# Reading a minibinder interface on a bacterial acyl-CoA thioester hydrolase

The binder in this study covered two neighboring features of a bacterial acyl-CoA thioester hydrolase: the exposed edge of a β-strand and part of the helix beside it. Structures and effects alike were computed rather than measured, with each effect judged by comparing predicted interfaces.

Target sequence: MEIWKHKIQYYETDKMGVTHHSNYIRWMEEARVDFMEKIGWSYTVLEENGIISPVTSIECKYVAGTTFAETISVETTIEELKNVKVRINYVMKNEEGKIVCKGASEHCFLDSNGTFISIAKKFPGFYEALSRSMEKED

Starting binder, 78 residues: GEEDYRFLHHMKLELEGEKFNVWVYRKIDDPGELLVKINGDKYWLSHKDYDDFQSNPEISPDNKRVLRMVKDLYIPPQ

Predicted structure:
Amino acid sequence: MEIWKHKIQYYETDKMGVTHHSNYIRWMEEARVDFMEKIGWSYTVLEENGIISPVTSIECKYVAGTTFAETISVETTIEELKNVKVRINYVMKNEEGKIVCKGASEHCFLDSNGTFISIAKKFPGFYEALSRSMEKED
Amino acid sequence: GEEDYRFLHHMKLELEGEKFNVWVYRKIDDPGELLVKINGDKYWLSHKDYDDFQSNPEISPDNKRVLRMVKDLYIPPQ
């Protein structure tokens, strides 16, 4: 699990100080970029290795509103890892530890020709890094 | 036509107990042009149209919120 923290900025809120819903989707992307860097497989590294990983699906459940100057924590984990696909889970919490948003994204892995890559076979180091960040059910 | 658009994102949103299945497509030759499908209904968004959906009384308030989110996310600011 990797944690990315973000202080909500004025431009992310409406004039009543309530966060615009689009920002939670942007925060998933920012948290994912940070997560990939922390595991040693940044999007720059993926590109250098000829790996293209498009987002195929996004899910977002808005649980509670947030406001200007609050700090949120985005907890990023790998929910499901398959040969050519990954499902990433995001839990967003306020400073009190309450869940404000639950999100998920799905990604595939392609080469420059658009052919699916088995990361377990071709990039075992990347597969291992993702596996170490998988959710554990105890 | 729809054949001029390439798939961009699929989104499943849950907002205030309402569920939205959203498919977003971007025009091949114009990145400021989107086709958005919300629960099967089609909407065309353009960076050139300042009043593209907000004043349309045939679009539900919920779908207007989704279209605003999509426009904010995928159409570059002018």

In the starting complex, the binder's first strand ran alongside the target's strand. Binder H10, K12 and E14 made backbone hydrogen bonds along target I58, C60 and Y62, while binder M11 rested against target I58 and binder L15 against target H21 and Y62. The binder's second helix brought M69, D72 and L73 to the target's helical patch of H21, S22, I25 and R26.

Each round applied one or two mutations to the running best, which was initially the starting binder. All mutations were in the binder.

## Round 1: D62->G

The mutation D62->G left predicted binding about the same. This position in the second helix had no consistent contact with the target as either aspartate or glycine. Glycine often destabilizes helices, but no such cost was apparent at the interface, and the starting binder remained the running best.

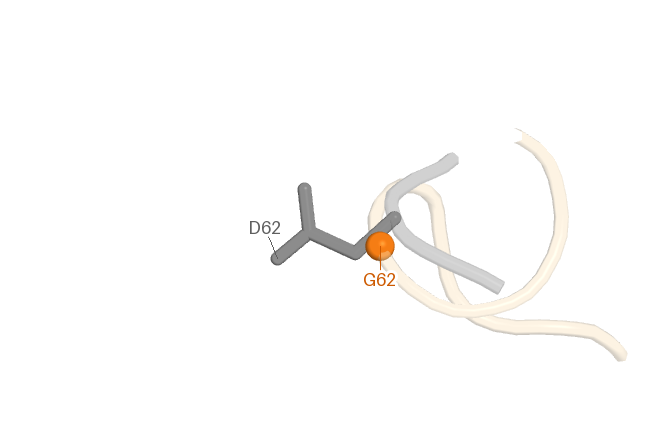
Binder D62->G, with the old side chain in gray and the new one in orange; target residues, blue in the close-ups, are too distant to appear here. Dashes in these pictures mark polar contacts in a single prediction; some don't hold up in repeat predictions, and the text doesn't count them.

## Round 2: D49->T

With D49->T, predicted binding was much stronger. The position lay in the binder's first helix, and neither side chain engaged the target. New contacts appeared elsewhere: binder F7 settled against target T56, binder H10 added a backbone hydrogen bond to the same residue, and binder R68 formed a hydrogen bond with target H20.

The effect was presumably indirect, perhaps through a shift in the binder's fold or seating, although the contacts did not reveal how. This variant became the running best.

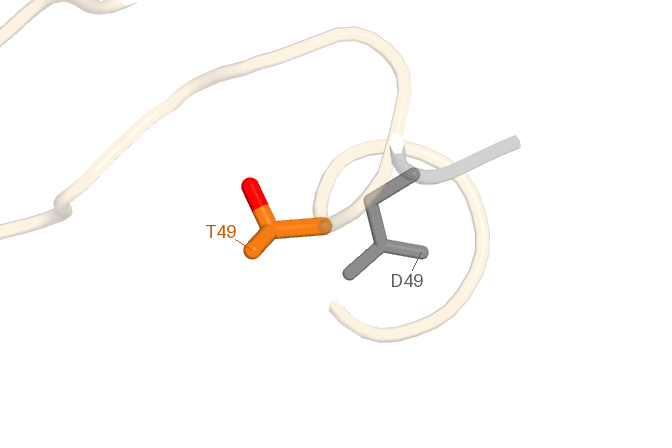
D49->T, with the old binder superimposed on the new pose and no target residue near enough to draw.

## Round 3: L13->D

L13->D was strongly disfavored by the calculation. The leucine, in the first strand, had only grazed target I25, C60 and Y62, yet with aspartate the binder could no longer be placed reliably. Burying a charge among largely nonpolar groups is costly, and aspartate is also a poor strand former. Either could explain why such a lightly touching position mattered. L13 was kept.

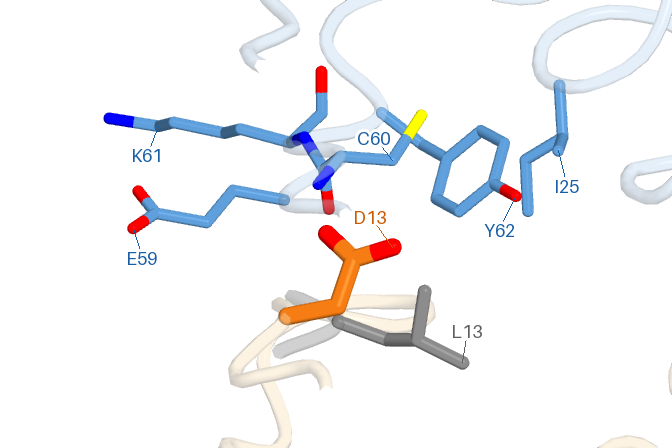
L13->D, with the variant superimposed on the earlier pose, beside target I25, E59, C60, K61 and Y62.

## Round 4: H10->Y

Predicted binding was much weaker after H10->Y. The histidine had paired its backbone with target T56 and I58 and leaned against target S57. The tyrosine variant gave no dependable binding geometry, so its contacts could not be assessed. Tyrosine can make the same backbone bonds, which suggests that its larger ring was the difficulty. The running best retained H10.

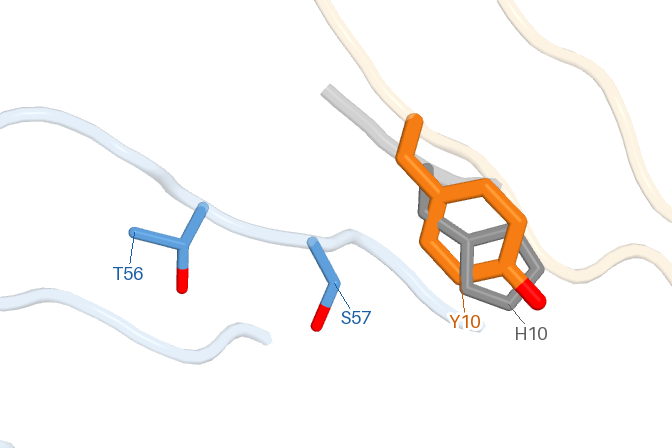
Binder H10->Y next to target T56 and S57.

## Round 5: L15->I + K71->F

The pair L15->I + K71->F was computed to be favorable. In the first strand, isoleucine touched the same target residues as leucine had, H21 and Y62. Position 71, in the second helix, made no lasting target contact before or after, while binder R65 gained a contact with target H21.

The β-branched isoleucine may have suited the strand better, or phenylalanine may have altered packing within the binder. Neither was tested alone, so the gain belonged to the pair, and both entered the running best.

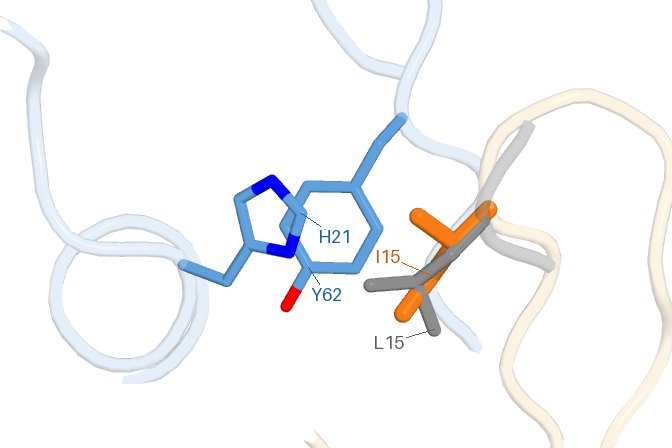
Binder L15->I beside target H21 and Y62.

## Round 6: L73->F

L73->F was expected to hurt binding severely. From the second helix, leucine had nestled against target S22, I25 and R26, whereas the phenylalanine variant had no trustworthy placement. Both side chains are hydrophobic, so shape was the likelier problem: a broad, rigid ring may not have fitted against the target helix. The mutation was dropped.

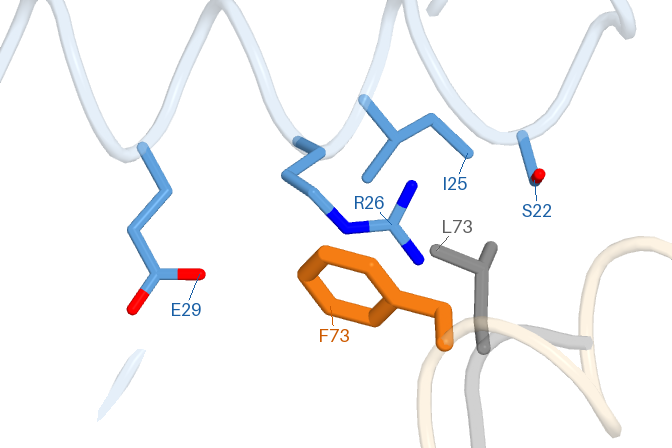
Binder L73->F with target S22, I25, R26 and E29.

## Round 7: E14->P

The calculation heavily disfavored E14->P. Glutamate had made backbone hydrogen bonds with target C60 and Y62, and had lain along target K61, forming a salt bridge with it. With proline, the bound arrangement became uncertain.

Proline lacks the amide hydrogen used in strand pairing, and its ring restricts the backbone. It probably disrupted this end of the paired strands, besides removing the negative charge. E14 stayed.

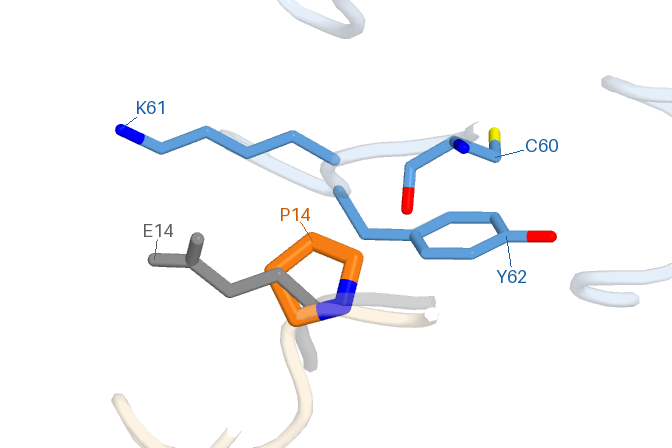
E14->P, with the variant overlaid on the earlier pose, alongside target C60, K61 and Y62.

## Round 8: L73->H

L73->H made predicted binding far weaker. In place of leucine's fit against target S22, I25 and R26, no reliable complex emerged. Histidine is more polar than phenylalanine, but both carry a flat ring, and their similar outcomes suggested that this site accommodated rings poorly. The running best was unchanged.

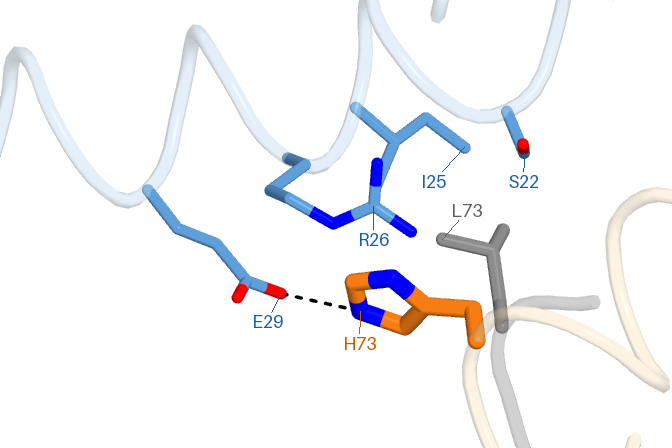
Binder L73->H facing target S22, I25, R26 and E29.

## Round 9: H9->V

H9->V was expected to help binding. Histidine at this first-strand position had contacted target V55 and I58, while valine contacted target S57 and I58. Binder R65 lost its contact with target H21, but the design improved nonetheless.

Valine favors strand geometry and offers a compact nonpolar surface to a partner such as isoleucine, which may account for the gain. V9 joined T49, I15 and F71 in the running best.

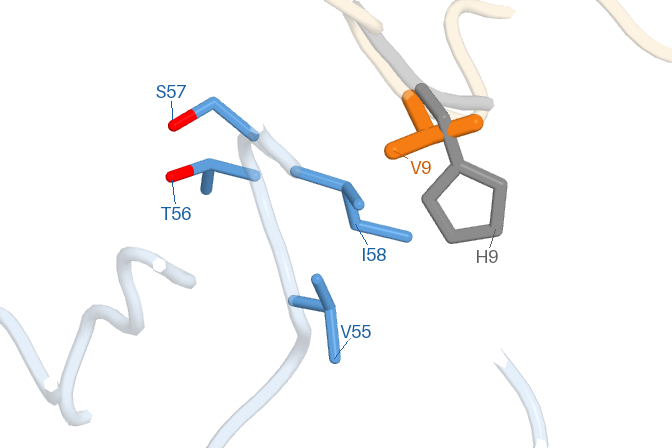
Binder H9->V along target V55, T56, S57 and I58.

## Round 10: F7->T

F7->T was computed to be roughly neutral. Phenylalanine, early in the first strand, had rested on target T56, and threonine kept no regular contact with the target. That ring contact apparently contributed little, or threonine's preference for strands offset its loss. With no clear gain, F7 was retained.

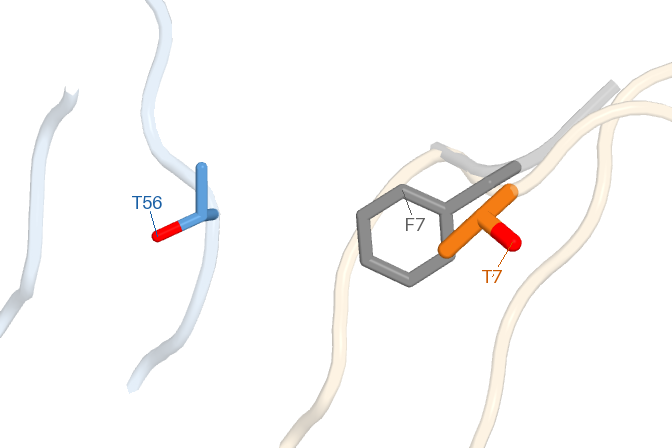
Binder F7->T near target T56.

## Round 11: K12->L + L73->I

Together, K12->L + L73->I were computed to be highly unfavorable. Leucine at position 12 preserved the backbone bonds to target I58 and C60 and still touched target E59, but it offered that acidic residue no positive charge. Isoleucine at position 73 reached target S22 and I25 but no longer R26. Elsewhere, binder R68 stopped packing against target H20, and binder R65 regained target H21.

Lost charge complementarity and a poorer fit against the helix were both plausible causes, and this round could not separate them. Neither mutation was kept.

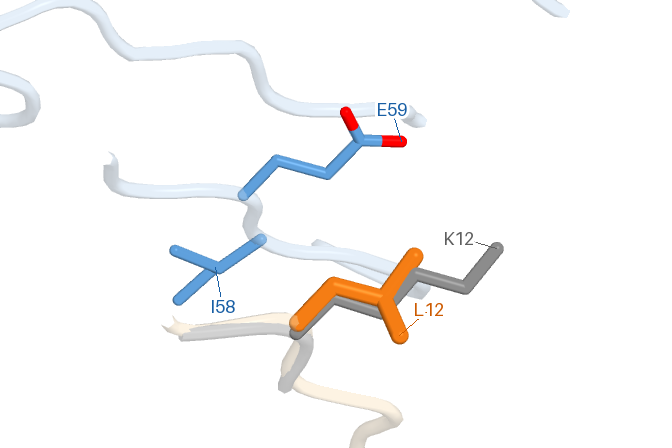
Binder K12->L beside target I58 and E59.

## Round 12: M69->T + L73->S

Predicted binding was weaker with M69->T + L73->S, both in the second helix. Methionine had spanned target H21, S22 and Y62, whereas threonine reached only S22. Serine at position 73 merely brushed target S22 and I25 and did not reach R26. Binder D72 exchanged its backbone hydrogen bond to target R26 for a hydrogen bond to target H20 and contact with S22.

The two short, polar side chains probably left too much of this surface uncovered. The running best kept M69 and L73.

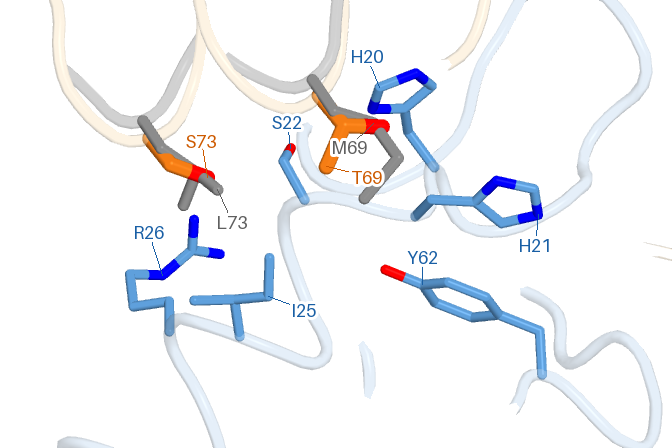
Binder M69->T + L73->S among target H20, H21, S22, I25, R26 and Y62.

## Round 13: K12->Y + M69->S

K12->Y + M69->S was expected to hurt binding greatly. Tyrosine maintained the backbone bonds to target I58 and C60 but lost lysine's contact with target E59. Serine at position 69 touched target S22 alone, giving up H21 and Y62. Either loss could have contributed, and preserved backbone pairing was evidently not enough to compensate. The pair was set aside.

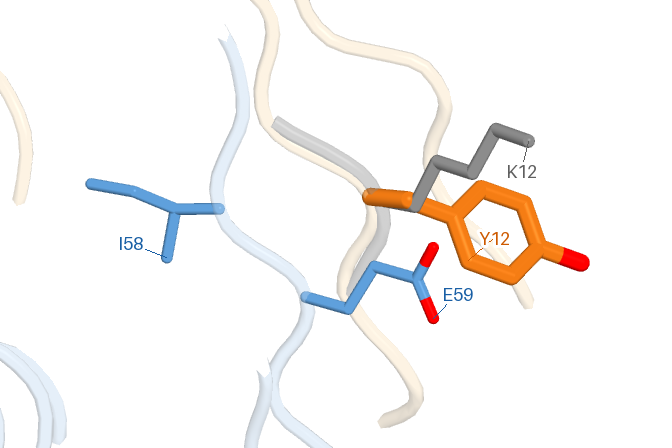
Binder K12->Y with target I58 and E59.

## Round 14: L73->S

On its own, L73->S was disfavored by the calculation. Serine again made only glancing contact with target S22 and I25 and none with R26. Binder D72 lost its backbone hydrogen bond to target R26, and binder F7 left target T56. New contacts from binder R65 to target H21 and from binder D72 to target S22 did not make up the difference.

Serine alone was therefore enough to cause a setback like that of round 12. It did less harm than either ring, suggesting that underfilling this site was tolerated better than crowding it. Leucine stayed.

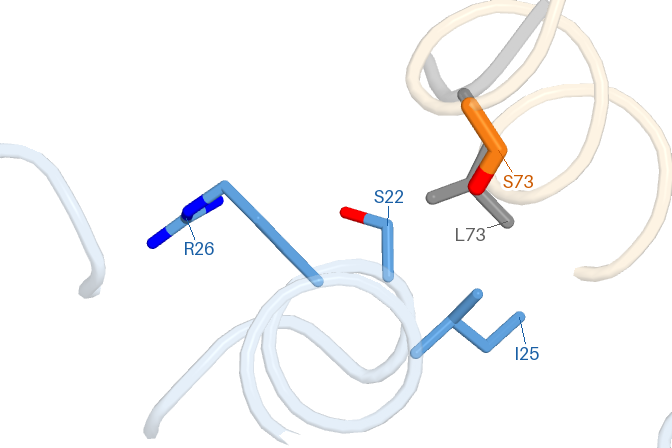
Binder L73->S opposite target S22, I25 and R26.

## Round 15: E14->W + M69->N

The combination E14->W + M69->N weakened predicted binding. Tryptophan kept the backbone bonds to target C60 and Y62 and lay against target E59 as well as K61. Asparagine still touched target H21 and S22 and hydrogen-bonded to the S22 backbone, but it did not reach target Y62. Binder K12 also gained a salt bridge with target E59.

These additions may have been outweighed by the loss of methionine's nonpolar reach, or of the negative charge beside target K61. Neither mutation was carried forward.

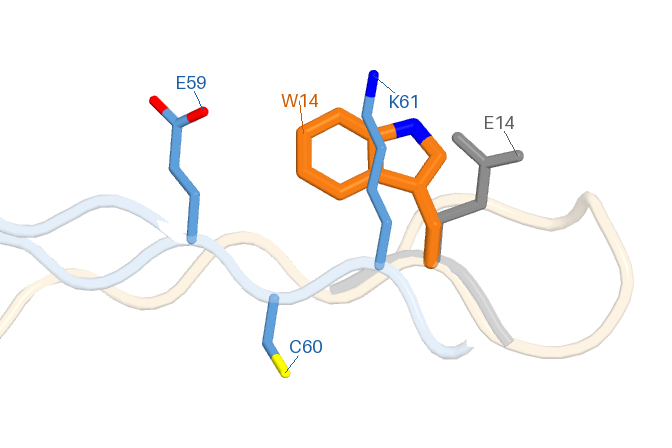
Binder E14->W alongside target E59, C60 and K61.

## Round 16: I15->V + Y74->Q

I15->V + Y74->Q was computed to be unfavorable. Valine retained the contacts with target H21 and Y62, though it is one carbon smaller than isoleucine. In the second helix, tyrosine had lightly touched target I58, and glutamine made no persistent contact. Looser packing at either position might have been responsible, but these small contact changes did not settle the cause. I15 and Y74 remained.

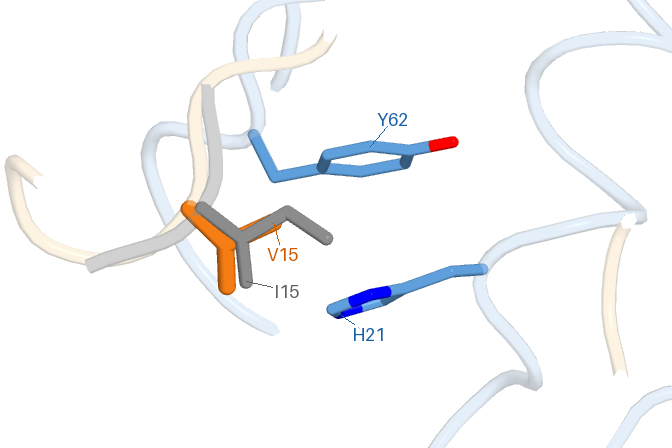
Binder I15->V next to target H21 and Y62.

## Round 17: M11->F

The calculation disfavored M11->F. In the running best, this first-strand methionine only skimmed target I25 and I58, and phenylalanine pressed more fully against both. However, binder V9 lost its contact with target S57, and binder M69 lost target Y62. The ring may have improved its own packing by nudging other parts of the interface apart. M11 was kept.

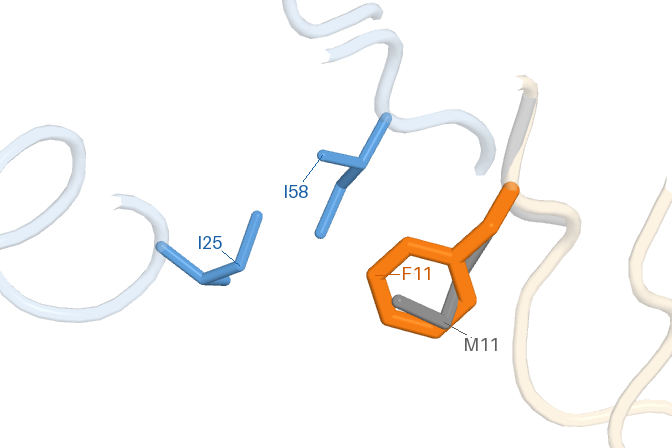
Binder M11->F with target I25 and I58.

## Round 18: K12->R

Predicted binding was essentially unchanged by K12->R. Arginine preserved the backbone bonds to target I58 and C60 and the contact with target E59, to which it added a salt bridge. Binder D72 gained contact with target S22 and a salt bridge with target R26, while binder R68 lost both its hydrogen bond and its packing with target H20. The gains and losses may have balanced, and the running best kept lysine.

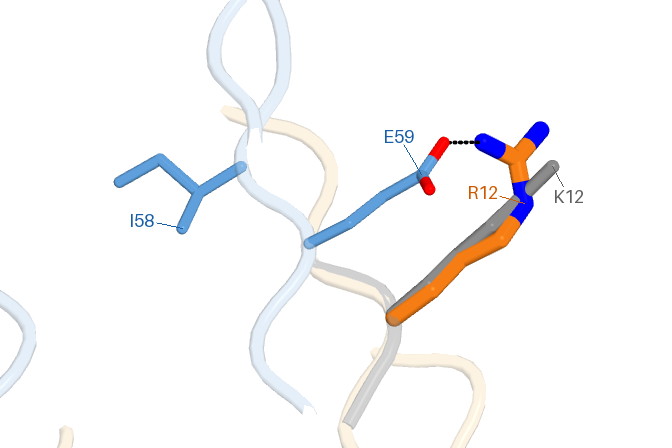
Binder K12->R near target I58 and E59.

## The final design

The best design overall was the one from round 9, carrying H9->V + L15->I + D49->T + K71->F. Its predicted binding was much stronger than that of the starting binder, and its interface was modelled with confidence.

Final sequence: GEEDYRFLVHMKLEIEGEKFNVWVYRKIDDPGELLVKINGDKYWLSHKTYDDFQSNPEISPDNKRVLRMVFDLYIPPQ

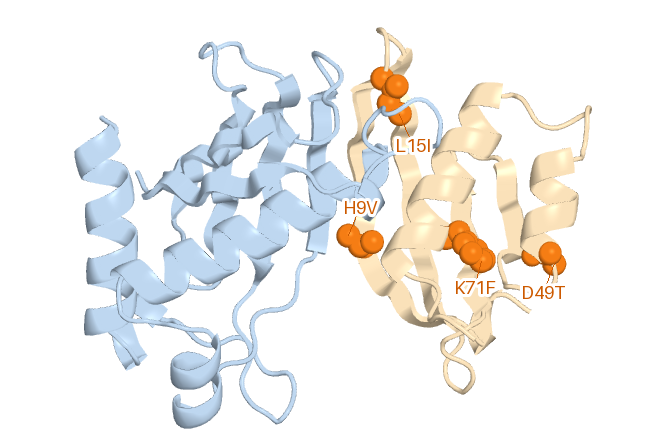
The whole final complex, with the target in pale blue, the binder in pale orange and side chains that differ from the start as orange spheres.

## What this target wants from a binder

The predictions favored a binder strand paired with the target's edge from T56 to Y62, through the backbones of binder H10, K12 and E14. Along that strand they favored valine at position 9 against target S57 and I58, and the best design placed isoleucine at position 15 against target H21 and Y62. Lysine and arginine served about equally at position 12, opposite target E59, while glutamate at position 14 faced target K61. Charge matching plausibly helped, although no round isolated it. Aspartate at 13, proline at 14 and tyrosine at 10 were strongly disfavored, and phenylalanine at 11 was disfavored less severely.

On the binder's second helix, the predictions favored leucine at position 73 against target S22, I25 and R26, with serine worse and the two rings far worse. Methionine at position 69 bridged the target's helix and Y62, and every variant that shortened it fared worse, though each carried another mutation too. Binder R68 and D72 added hydrogen bonds to target H20 and R26, respectively.

Away from the interface, threonine was strongly favored over aspartate at binder position 49, so the supporting fold also deserves attention. Overall, the predictions favored unbroken strand pairing backed by closely fitted, non-aromatic hydrophobic side chains, with no buried charge or added bulk between the binder and the target's helix.